Antibody Fv variants against a DUF1508 domain-containing protein

The surface this antibody Fv covers is one face of a helix, together with neighbouring loop and strand residues, on a DUF1508 domain-containing protein from Mycobacteriaceae. All structures and outcomes here are computed predictions, and none has been tested by experiment.

Target sequence: MYFTVTVTGDANRFPTWALYGDNHQMVAWAGEGFDSQSNATRAATAFKSGAATARYETFQDSGGSWRWRAWRSSDKVAASGESFDSRHNAERAAENVRANAPYATGP

Starting design: VH: QVQLVQSGAEVKKPGASVKVSCKASGYTFTQYFINWVRQAPGQGLEWMGEIETQRGHHYYDEKFQGRVTMTRDTSISTAYMELSRLRSDDTAVYYCARSRGLPPFSFDYWGQGTTVTVSS VL: DIQMTQSPSFLSASVGDRVTITCRASQSIKNNLAWYQQKPEKAPKRLIYKASSLASGVPSRFSGSGSGTEFTLTISSLQPEDFATYYCQQNYSQPHTFGQGTKLEIK

The predicted pose of the binder on its target:
């Protein structure tokens, strides 16, 4: 896994961070945009450091797909990079990020 | 309740080093950054740098590069700031302050301050 | 580095007055601005974050406004306990610079 800090979306360009698996699929992202790349980098550093102890929640989106998000207290600190056909697959994906994000390269 | 308690006042000679401690309580230490800010007598606040407490990643203001070292001991929830090659214009009150790992990054809690006097 | 400039440097006012302190950033910081109050011999205390959000436990007579490069702190009805020096700070990018301060004295 490796972190990047980038500007996302052609229509809604904003600094954010993303986490990629070894197959270069986005497995997680901040779930929000930041005002600067500096702020995105700082948030990615904080998520990486706290990923093992964050609270991971799975939920259904409005389209009926499963997703996960991570919380510290009441703050959303990460979101899934992809959607899943089942709650179980979303839970496995969240566990993969929890276990491996602390050892990712970057940001 | 969140509390940051700093070490006591210090008197140093020019060329010496000082290490100030900041002990956190009432929250999970490794979930927040610790910032160091100083204030010379009659002067304003000066940001020195920050440390991410879980892994020890730091960012120092360029003014202090090569003289400042920020560390922490997570087993006792304590952050440290060491300033070397002290000069008389390093005489100041040194504060630690907590900030979040997400916006807003402003400083929500401060230590009581540590007075460092550098005199010949 | 982003310079933060406060005005006025010194302000004298009476109990009950409406007081306004301004802060200018050398470049846009969007809403990444905080205001702190510091009384003599004491640590600073956060009053406002994100330019306009009131910190917990801060009296409602304090308010903040502005975005981009120009920001204001307003005390709607000055109280005796509001004698202090007030600092703005940007958190848009490192280094997290402070304004030079505004000392508020009561007549």
């Amino acid at each position: 896994m490796y972190f990047t800090v980038t500007v996302t979306g052609d229509a809604n360009r904003f600094p954010t961070w993303a986490l990629y698996g070894d197959n270069h699929q986005m497995v997680a992202w901040a779930g929000e945009g930041f005002d600067s790349q500096s702020n995105a980098t700082r948030a990615a550093t904080a998520f990486k450091s706290g990923a093992a102890t964050a609270r991971y929640e799975t939920f259904q989106d409005s389209g009926g797909s499963w997703r996960w998000r991570a919380w510290r207290s009441s703050d959303k600190v990460a979101a899934s990079g992809e959607s899943f056909d089942s709650r179980h697959n979303a839970e496995r994906a969240a566990e993969n990020v929890r276990a491996n994000a602390p050892y990712a390269t970057g940001p | 309740q969140v509390q940051l308690v700093q070490s006591g006042a210090e008197v140093k000679k020019p060329g010496a080093s000082v290490k100030v401690s900041c002990k956190a309580s009432g929250y999970t230490f490794t979930q927040y950054f610790i910032n160091w800010v100083r204030q010379a007598p009659g002067q304003g606040l000066e940001w020195m740098g920050e440390i991410e407490t879980q892994r020890g990643h730091h960012y120092y203001d360029e003014k202090f590069q090569g003289r400042v070292t920020m560390t922490r001991d997570t087993s006792i929830s304590t952050a440290y700031m060491e300033l070397s090659r002290l000069r008389s214009d390093d005489t100041a009150v040194y504060y630690c302050a907590r900030s979040r790992g997400l916006p807003p990054f402003s400083f929500d809690y401060w230590g009581q301050g540590t007075t460092v006097t550098v005199s010949s | 580095d982003i310079q933060m400039t406060q005005s006025p440097s010194f302000l004298s006012a009476s109990v009950g007055d409406r007081v306004t302190i301004t802060c200018r950033a050398s470049q846009s910081i969007k809403n990444n601005l905080a205001w702190y109050q510091q009384k003599p011999e004491k640590a600073p205390k956060r009053l406002i974050y994100k330019a306009s959000s009131l910190a917990s436990g801060v009296p409602s007579r304090f308010s903040g406004s502005g975005s981009g490069t120009e920001f204001t702190l307003t005390i709607s009805s000055l109280q005796p306990e509001d004698f202090a020096t007030y600092y703005c700070q940007q958190n848009y990018s490192q280094p997290h610079t402070f304004g030079q301060g505004t000392k508020l004295e009561i007549k």

Binder residues carry H: for the heavy chain or L: for the light chain, and target residues have no prefix. Numbering runs sequentially along each chain rather than by an antibody scheme. Each mutant is made from and compared with the reference, the best design so far, which at first is the starting design.

Q: Is H:Q31N + H:E52N predicted to harm or help the complex?

A: To harm it greatly. In the reference, H:Q31 in CDR-H1 rests against R72, while H:E52 in CDR-H2 touches T45 and hydrogen-bonds to S49 on the helix. The mutant cannot be placed reliably on the target. Both side chains become shorter and may fall short of their partners, but their effects cannot be separated.

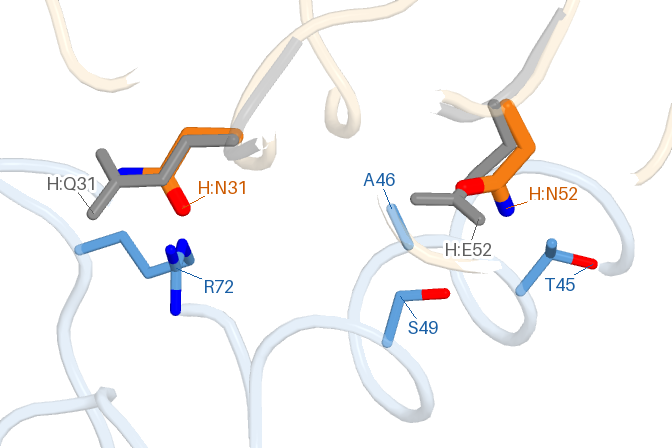
H:E52N and H:Q31N are laid onto the reference pose near T45, A46, S49 and R72, with old side chains gray, new ones orange and target residues blue. Each close-up shows one of several predicted models, with close polar atoms joined by dashes; the description keeps to bonds found in a majority of the models.

Q: Does the H:R100D mutant gain or lose predicted affinity?

A: It loses a great deal. H:R100 in CDR-H3 forms a salt bridge with D75 on a target strand, and with aspartate there no dependable binding arrangement emerges. The swap probably turns an attraction into a repulsion.

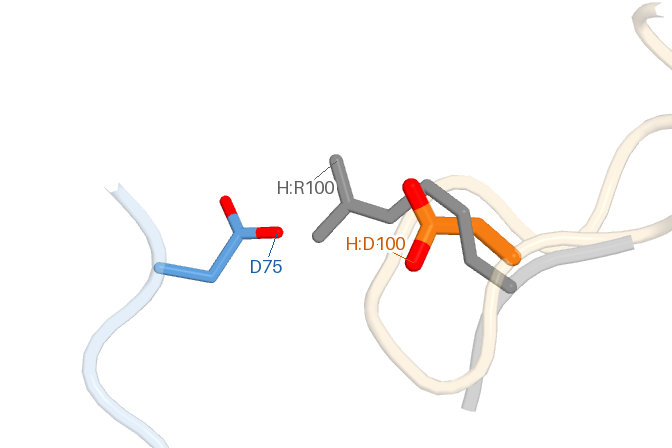
H:R100D is overlaid on the reference pose beside D75.

Q: Does H:P103L + L:K30Q impair modelled binding?

A: Yes, severely. H:P103 in CDR-H3 sits against F34, and L:K30 in CDR-L1 makes a salt bridge with D35 in the same target loop. The mutant's position is uncertain. Losing the rigid proline ring, the positive charge or both could be responsible.

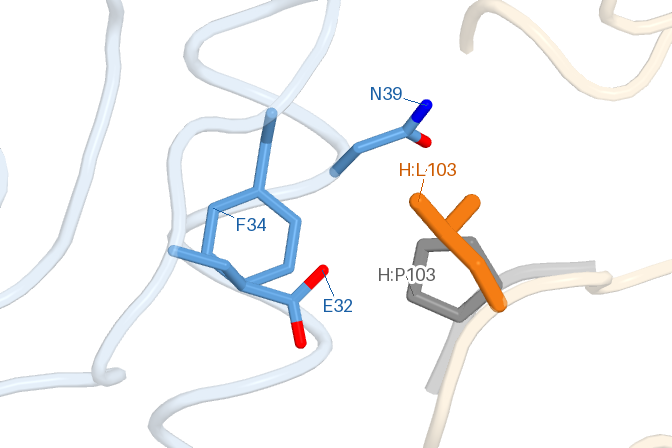
H:P103L is laid onto the reference pose with E32, F34 and N39.

Q: Is H:F33Y harmful or helpful to the predicted complex?

A: Very harmful. H:F33 in CDR-H1 lies against R42 on the helix. Tyrosine adds only a hydroxyl, yet the mutant has no trustworthy fit, which suggests that the tip of this ring has little room for a polar group.

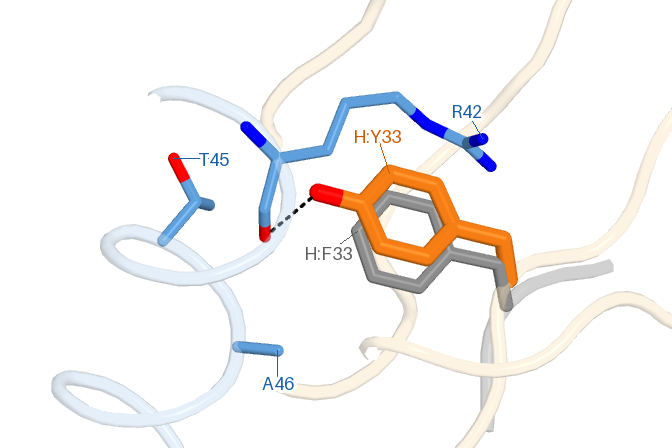
H:F33Y is shown with R42, T45 and A46.

Q: Is the H:R55G mutant expected to gain or lose affinity?

A: It is expected to gain affinity, and it becomes the reference. H:R55 in CDR-H2 contacts S49 and P102 and hydrogen-bonds to the P102 backbone, whereas glycine only grazes S49. These lost contacts do not explain the gain. Glycine may let the loop turn more easily, or spare the cost of holding a long, charged side chain still.

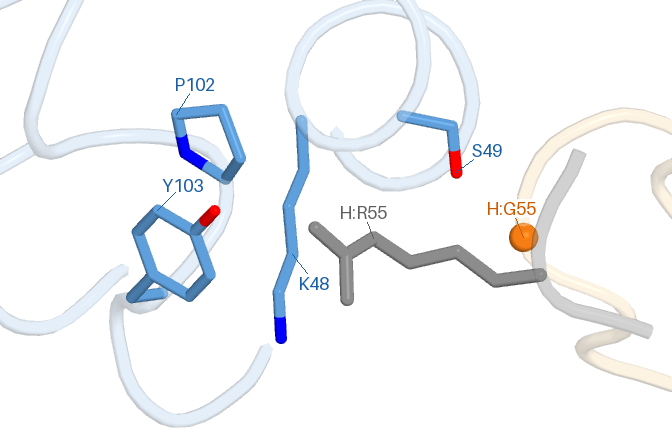
H:R55G is shown with K48, S49, P102 and Y103.

Q: Does H:H57L impair predicted binding?

A: Yes, it does. H:H57 in CDR-H2 leans on T45, and so does the leucine, so the contacts leave the decline unexplained. A flat, polar ring may suit this threonine better than a branched hydrocarbon does.

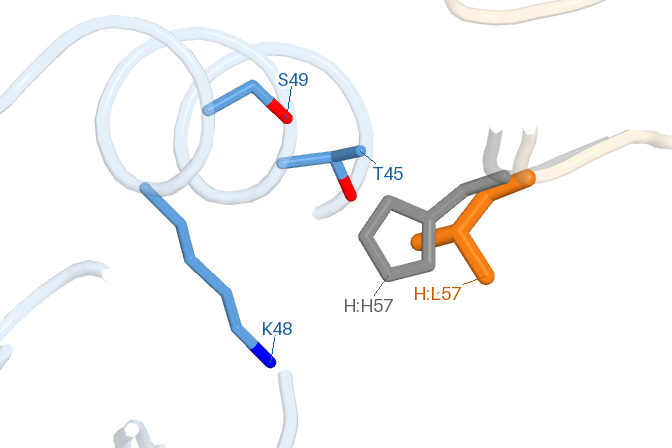
H:H57L appears beside T45, K48 and S49.

Q: Is H:P103L alone harmful or helpful to the modelled complex?

A: Strongly harmful. The proline lies against F34, and leucine again leaves the binder without a reliable placement. Since L:K30 is intact, this swap could account for the earlier paired result by itself, although that does not show L:K30Q to be harmless.

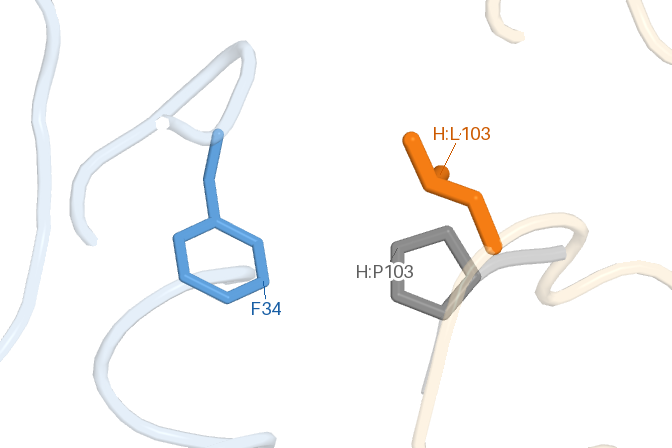
H:P103L is shown next to F34.

Q: Does the H:G101V mutant gain or lose computed affinity?

A: It gains, and H:G101V joins H:R55G in the reference. The glycine in CDR-H3 only skims R42, A43 and A46, while valine settles against A46, probably filling space above that small nonpolar residue. Nearby, H:E52 gives up its contact with T45.

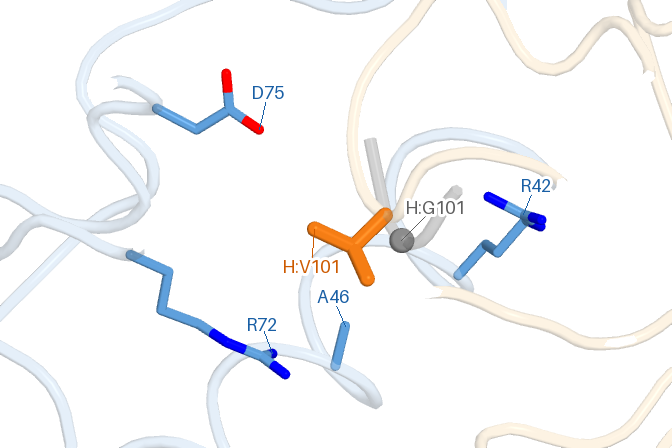
H:G101V is shown among R42, A46, R72 and D75.

Q: Is H:R100P + L:N32Y predicted to impair binding?

A: Yes, and by a wide margin. In the current reference, H:R100 pairs with D75 and makes a backbone hydrogen bond to R42, while L:N32 in CDR-L1 hydrogen-bonds to D35. No convincing complex emerges for the mutant. Proline removes the charge and may bend CDR-H3, and tyrosine may crowd D35, so either could be at fault.

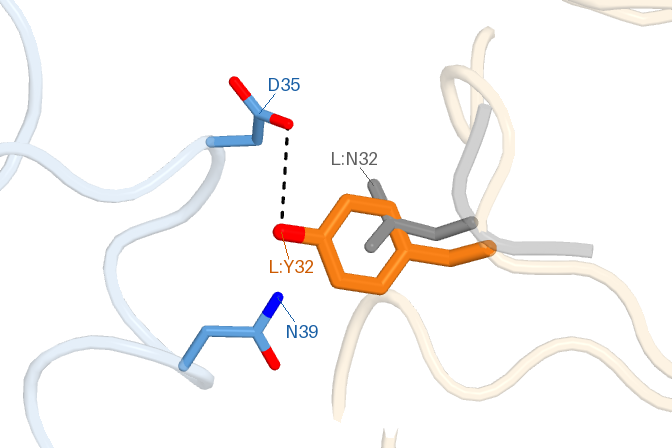
L:N32Y appears with D35 and N39.

Q: Is H:R100D predicted to be harmful or helpful now that H:G55 and H:V101 are present?

A: Very harmful again. Aspartate cannot replace the arginine's salt bridge to D75, and the mutant's placement is unresolved. The two retained swaps apparently cannot make up for reversing this charge.

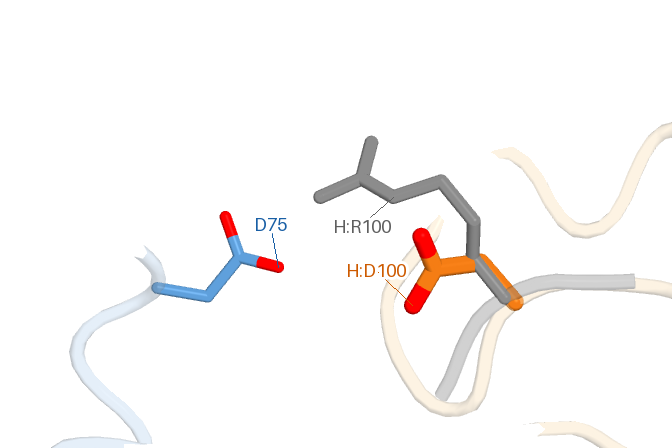
H:R100D is shown beside D75.

Q: Does the H:E50I + H:L102T mutant gain or lose predicted affinity?

A: It loses heavily. H:E50 in CDR-H2 forms a salt bridge with R42, and H:L102 in CDR-H3 rests on D75. The mutant has no dependable fit. Isoleucine would leave R42 without its counter-charge, and threonine offers less nonpolar surface than leucine, but neither swap is tested alone.

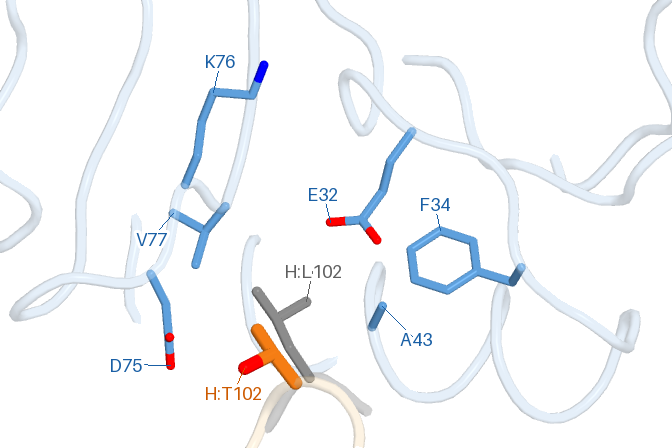
H:L102T is laid onto the reference pose among E32, F34, A43, D75, K76 and V77.

Q: Does H:L102F impair computed binding?

A: Yes, sharply. Where leucine contacts D75, phenylalanine also reaches E32, F34, A43 and V77, so a shortage of contacts is not the explanation. The larger ring may strain the loop or shield the acidic E32 and D75 from water. Touching more of the target need not mean fitting it better.

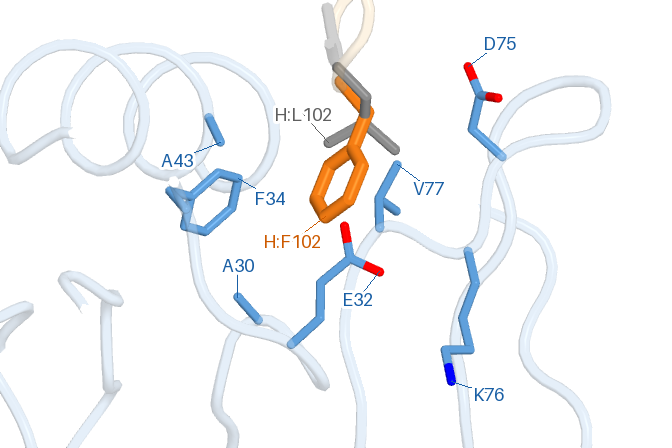
H:L102F is shown with target residues including E32, F34, A43, D75 and V77.

Q: Is H:E52Q harmful or helpful to the predicted complex?

A: Highly harmful. H:E52 now lies against A46 and hydrogen-bonds to S49, and the glutamine mutant cannot be positioned with confidence. Glutamine keeps the length but drops the charge. Together with the earlier mutant containing H:E52N, this suggests that reach is not enough and the carboxylate matters, perhaps as a stronger hydrogen-bond acceptor.

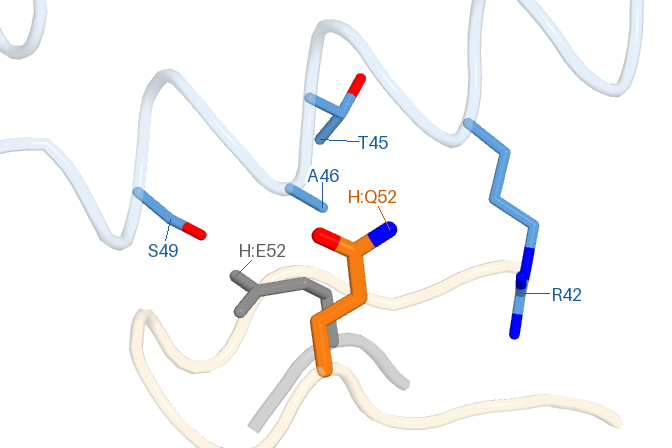
H:E52Q appears with R42, T45, A46 and S49.

Q: Does the H:P103V mutant gain or lose modelled affinity?

A: It loses, though less drastically than the leucine mutant. Proline touches F34, while valine keeps no consistent contact with the target. Since both nonpolar replacements fare worse, proline probably contributes loop shape as well as surface.

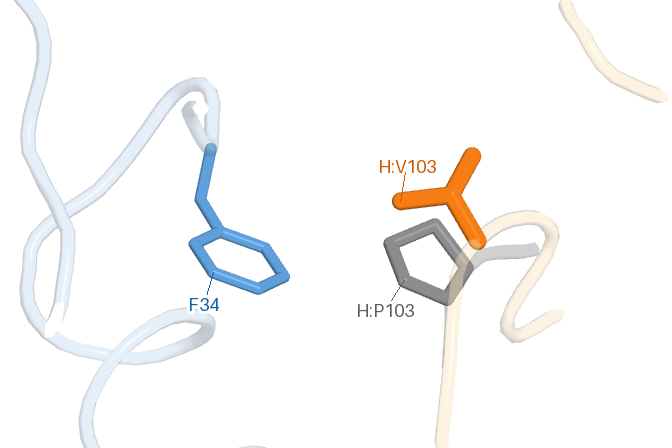
H:P103V is shown next to F34.

Q: Does L:N91S impair predicted binding?

A: No, predicted binding is about the same, and the swap is not carried forward. Asparagine and serine at this CDR-L3 position both merely brush N39, so there seems little to gain or lose.

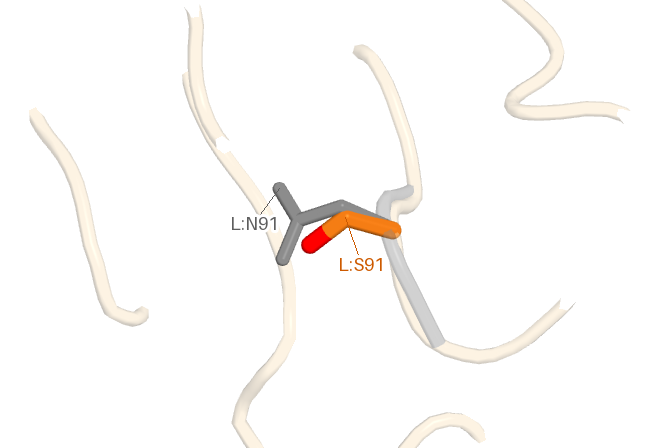
L:N91S is shown with no target residue near enough to draw.

Q: Is L:Q94S harmful or helpful to the computed complex?

A: Harmful. L:Q94 in CDR-L3 makes a backbone hydrogen bond to S38 on the helix, whereas serine hardly meets S38. Serine has the same backbone atoms, so the glutamine side chain may help hold the loop where that bond can form.

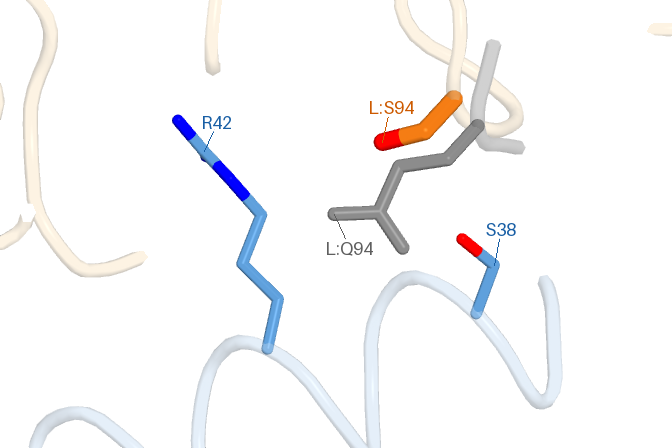
L:Q94S appears with S38 and R42.

Q: Does the H:S99N + L:N32D mutant gain or lose predicted affinity?

A: It gains, and both swaps enter the reference. H:S99 in CDR-H3 hydrogen-bonds to R42, which the new asparagine scarcely touches. L:N32 hydrogen-bonds to D35, while the new aspartate stays against D35 without that bond and brings two negative charges close. Neither local change explains the gain.

Elsewhere, L:K30 gains a hydrogen bond to the D35 backbone, and L:Q94 and L:H96 come against R42 as H:F105 leaves it. This rearrangement may outweigh the local costs, but neither swap can be credited alone.

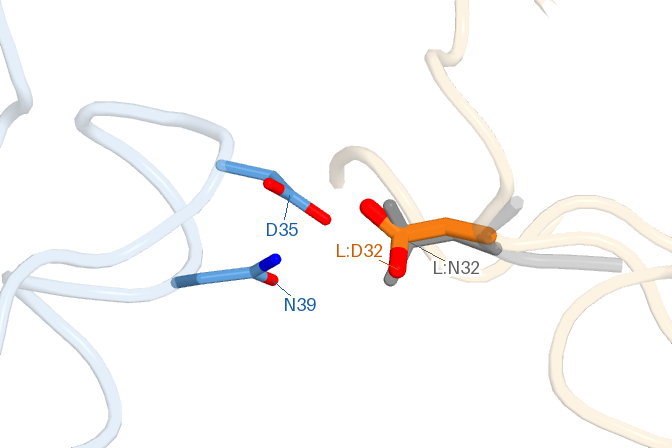
L:N32D is shown with D35 and N39.

The best design of the series carries H:R55G + H:S99N + H:G101V + L:N32D. It ranks far above the starting design, and its interface is predicted with confidence.

Final design: VH: QVQLVQSGAEVKKPGASVKVSCKASGYTFTQYFINWVRQAPGQGLEWMGEIETQGGHHYYDEKFQGRVTMTRDTSISTAYMELSRLRSDDTAVYYCARNRVLPPFSFDYWGQGTTVTVSS VL: DIQMTQSPSFLSASVGDRVTITCRASQSIKNDLAWYQQKPEKAPKRLIYKASSLASGVPSRFSGSGSGTEFTLTISSLQPEDFATYYCQQNYSQPHTFGQGTKLEIK

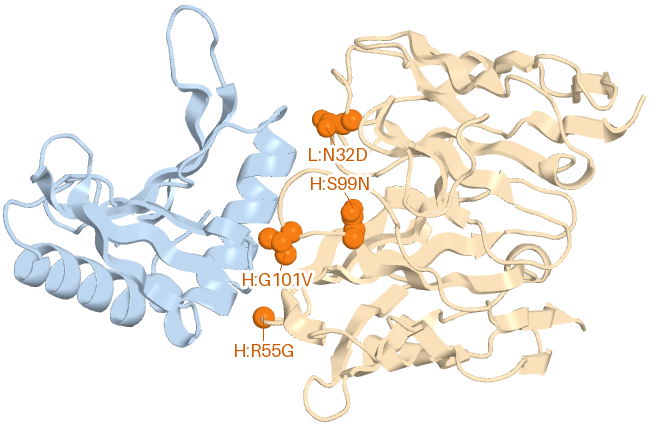
The whole final complex is shown with the target pale blue, the binder pale orange and the side chains that differ from the start as orange spheres.

Along the target's helix, the predictions favor a binder that surrounds R42 with a phenylalanine at H:33, an acid at H:50, the backbone of H:R100, and packing from L:Q94 and L:H96. They also favor glutamate at H:52 for S49, histidine at H:57 against T45, and a compact nonpolar valine at H:101 over A46. Glycine is preferred to arginine at H:55, and glutamine to serine at L:94.

Beside the helix, they favor a positive H:R100 opposite D75, with leucine at H:102 and proline at H:103 against F34. L:K30 and L:Y92 cover the loop at D35 and S36, though neither is varied alone, and H:N99 and L:D32 are supported only as a pair. L:91 accepts either asparagine or serine.

The predictions argue against reversing the charge at H:100, neutralizing H:52, adding a hydroxyl at H:33, placing a bulky ring at H:102, or trading the proline at H:103 for a branched side chain.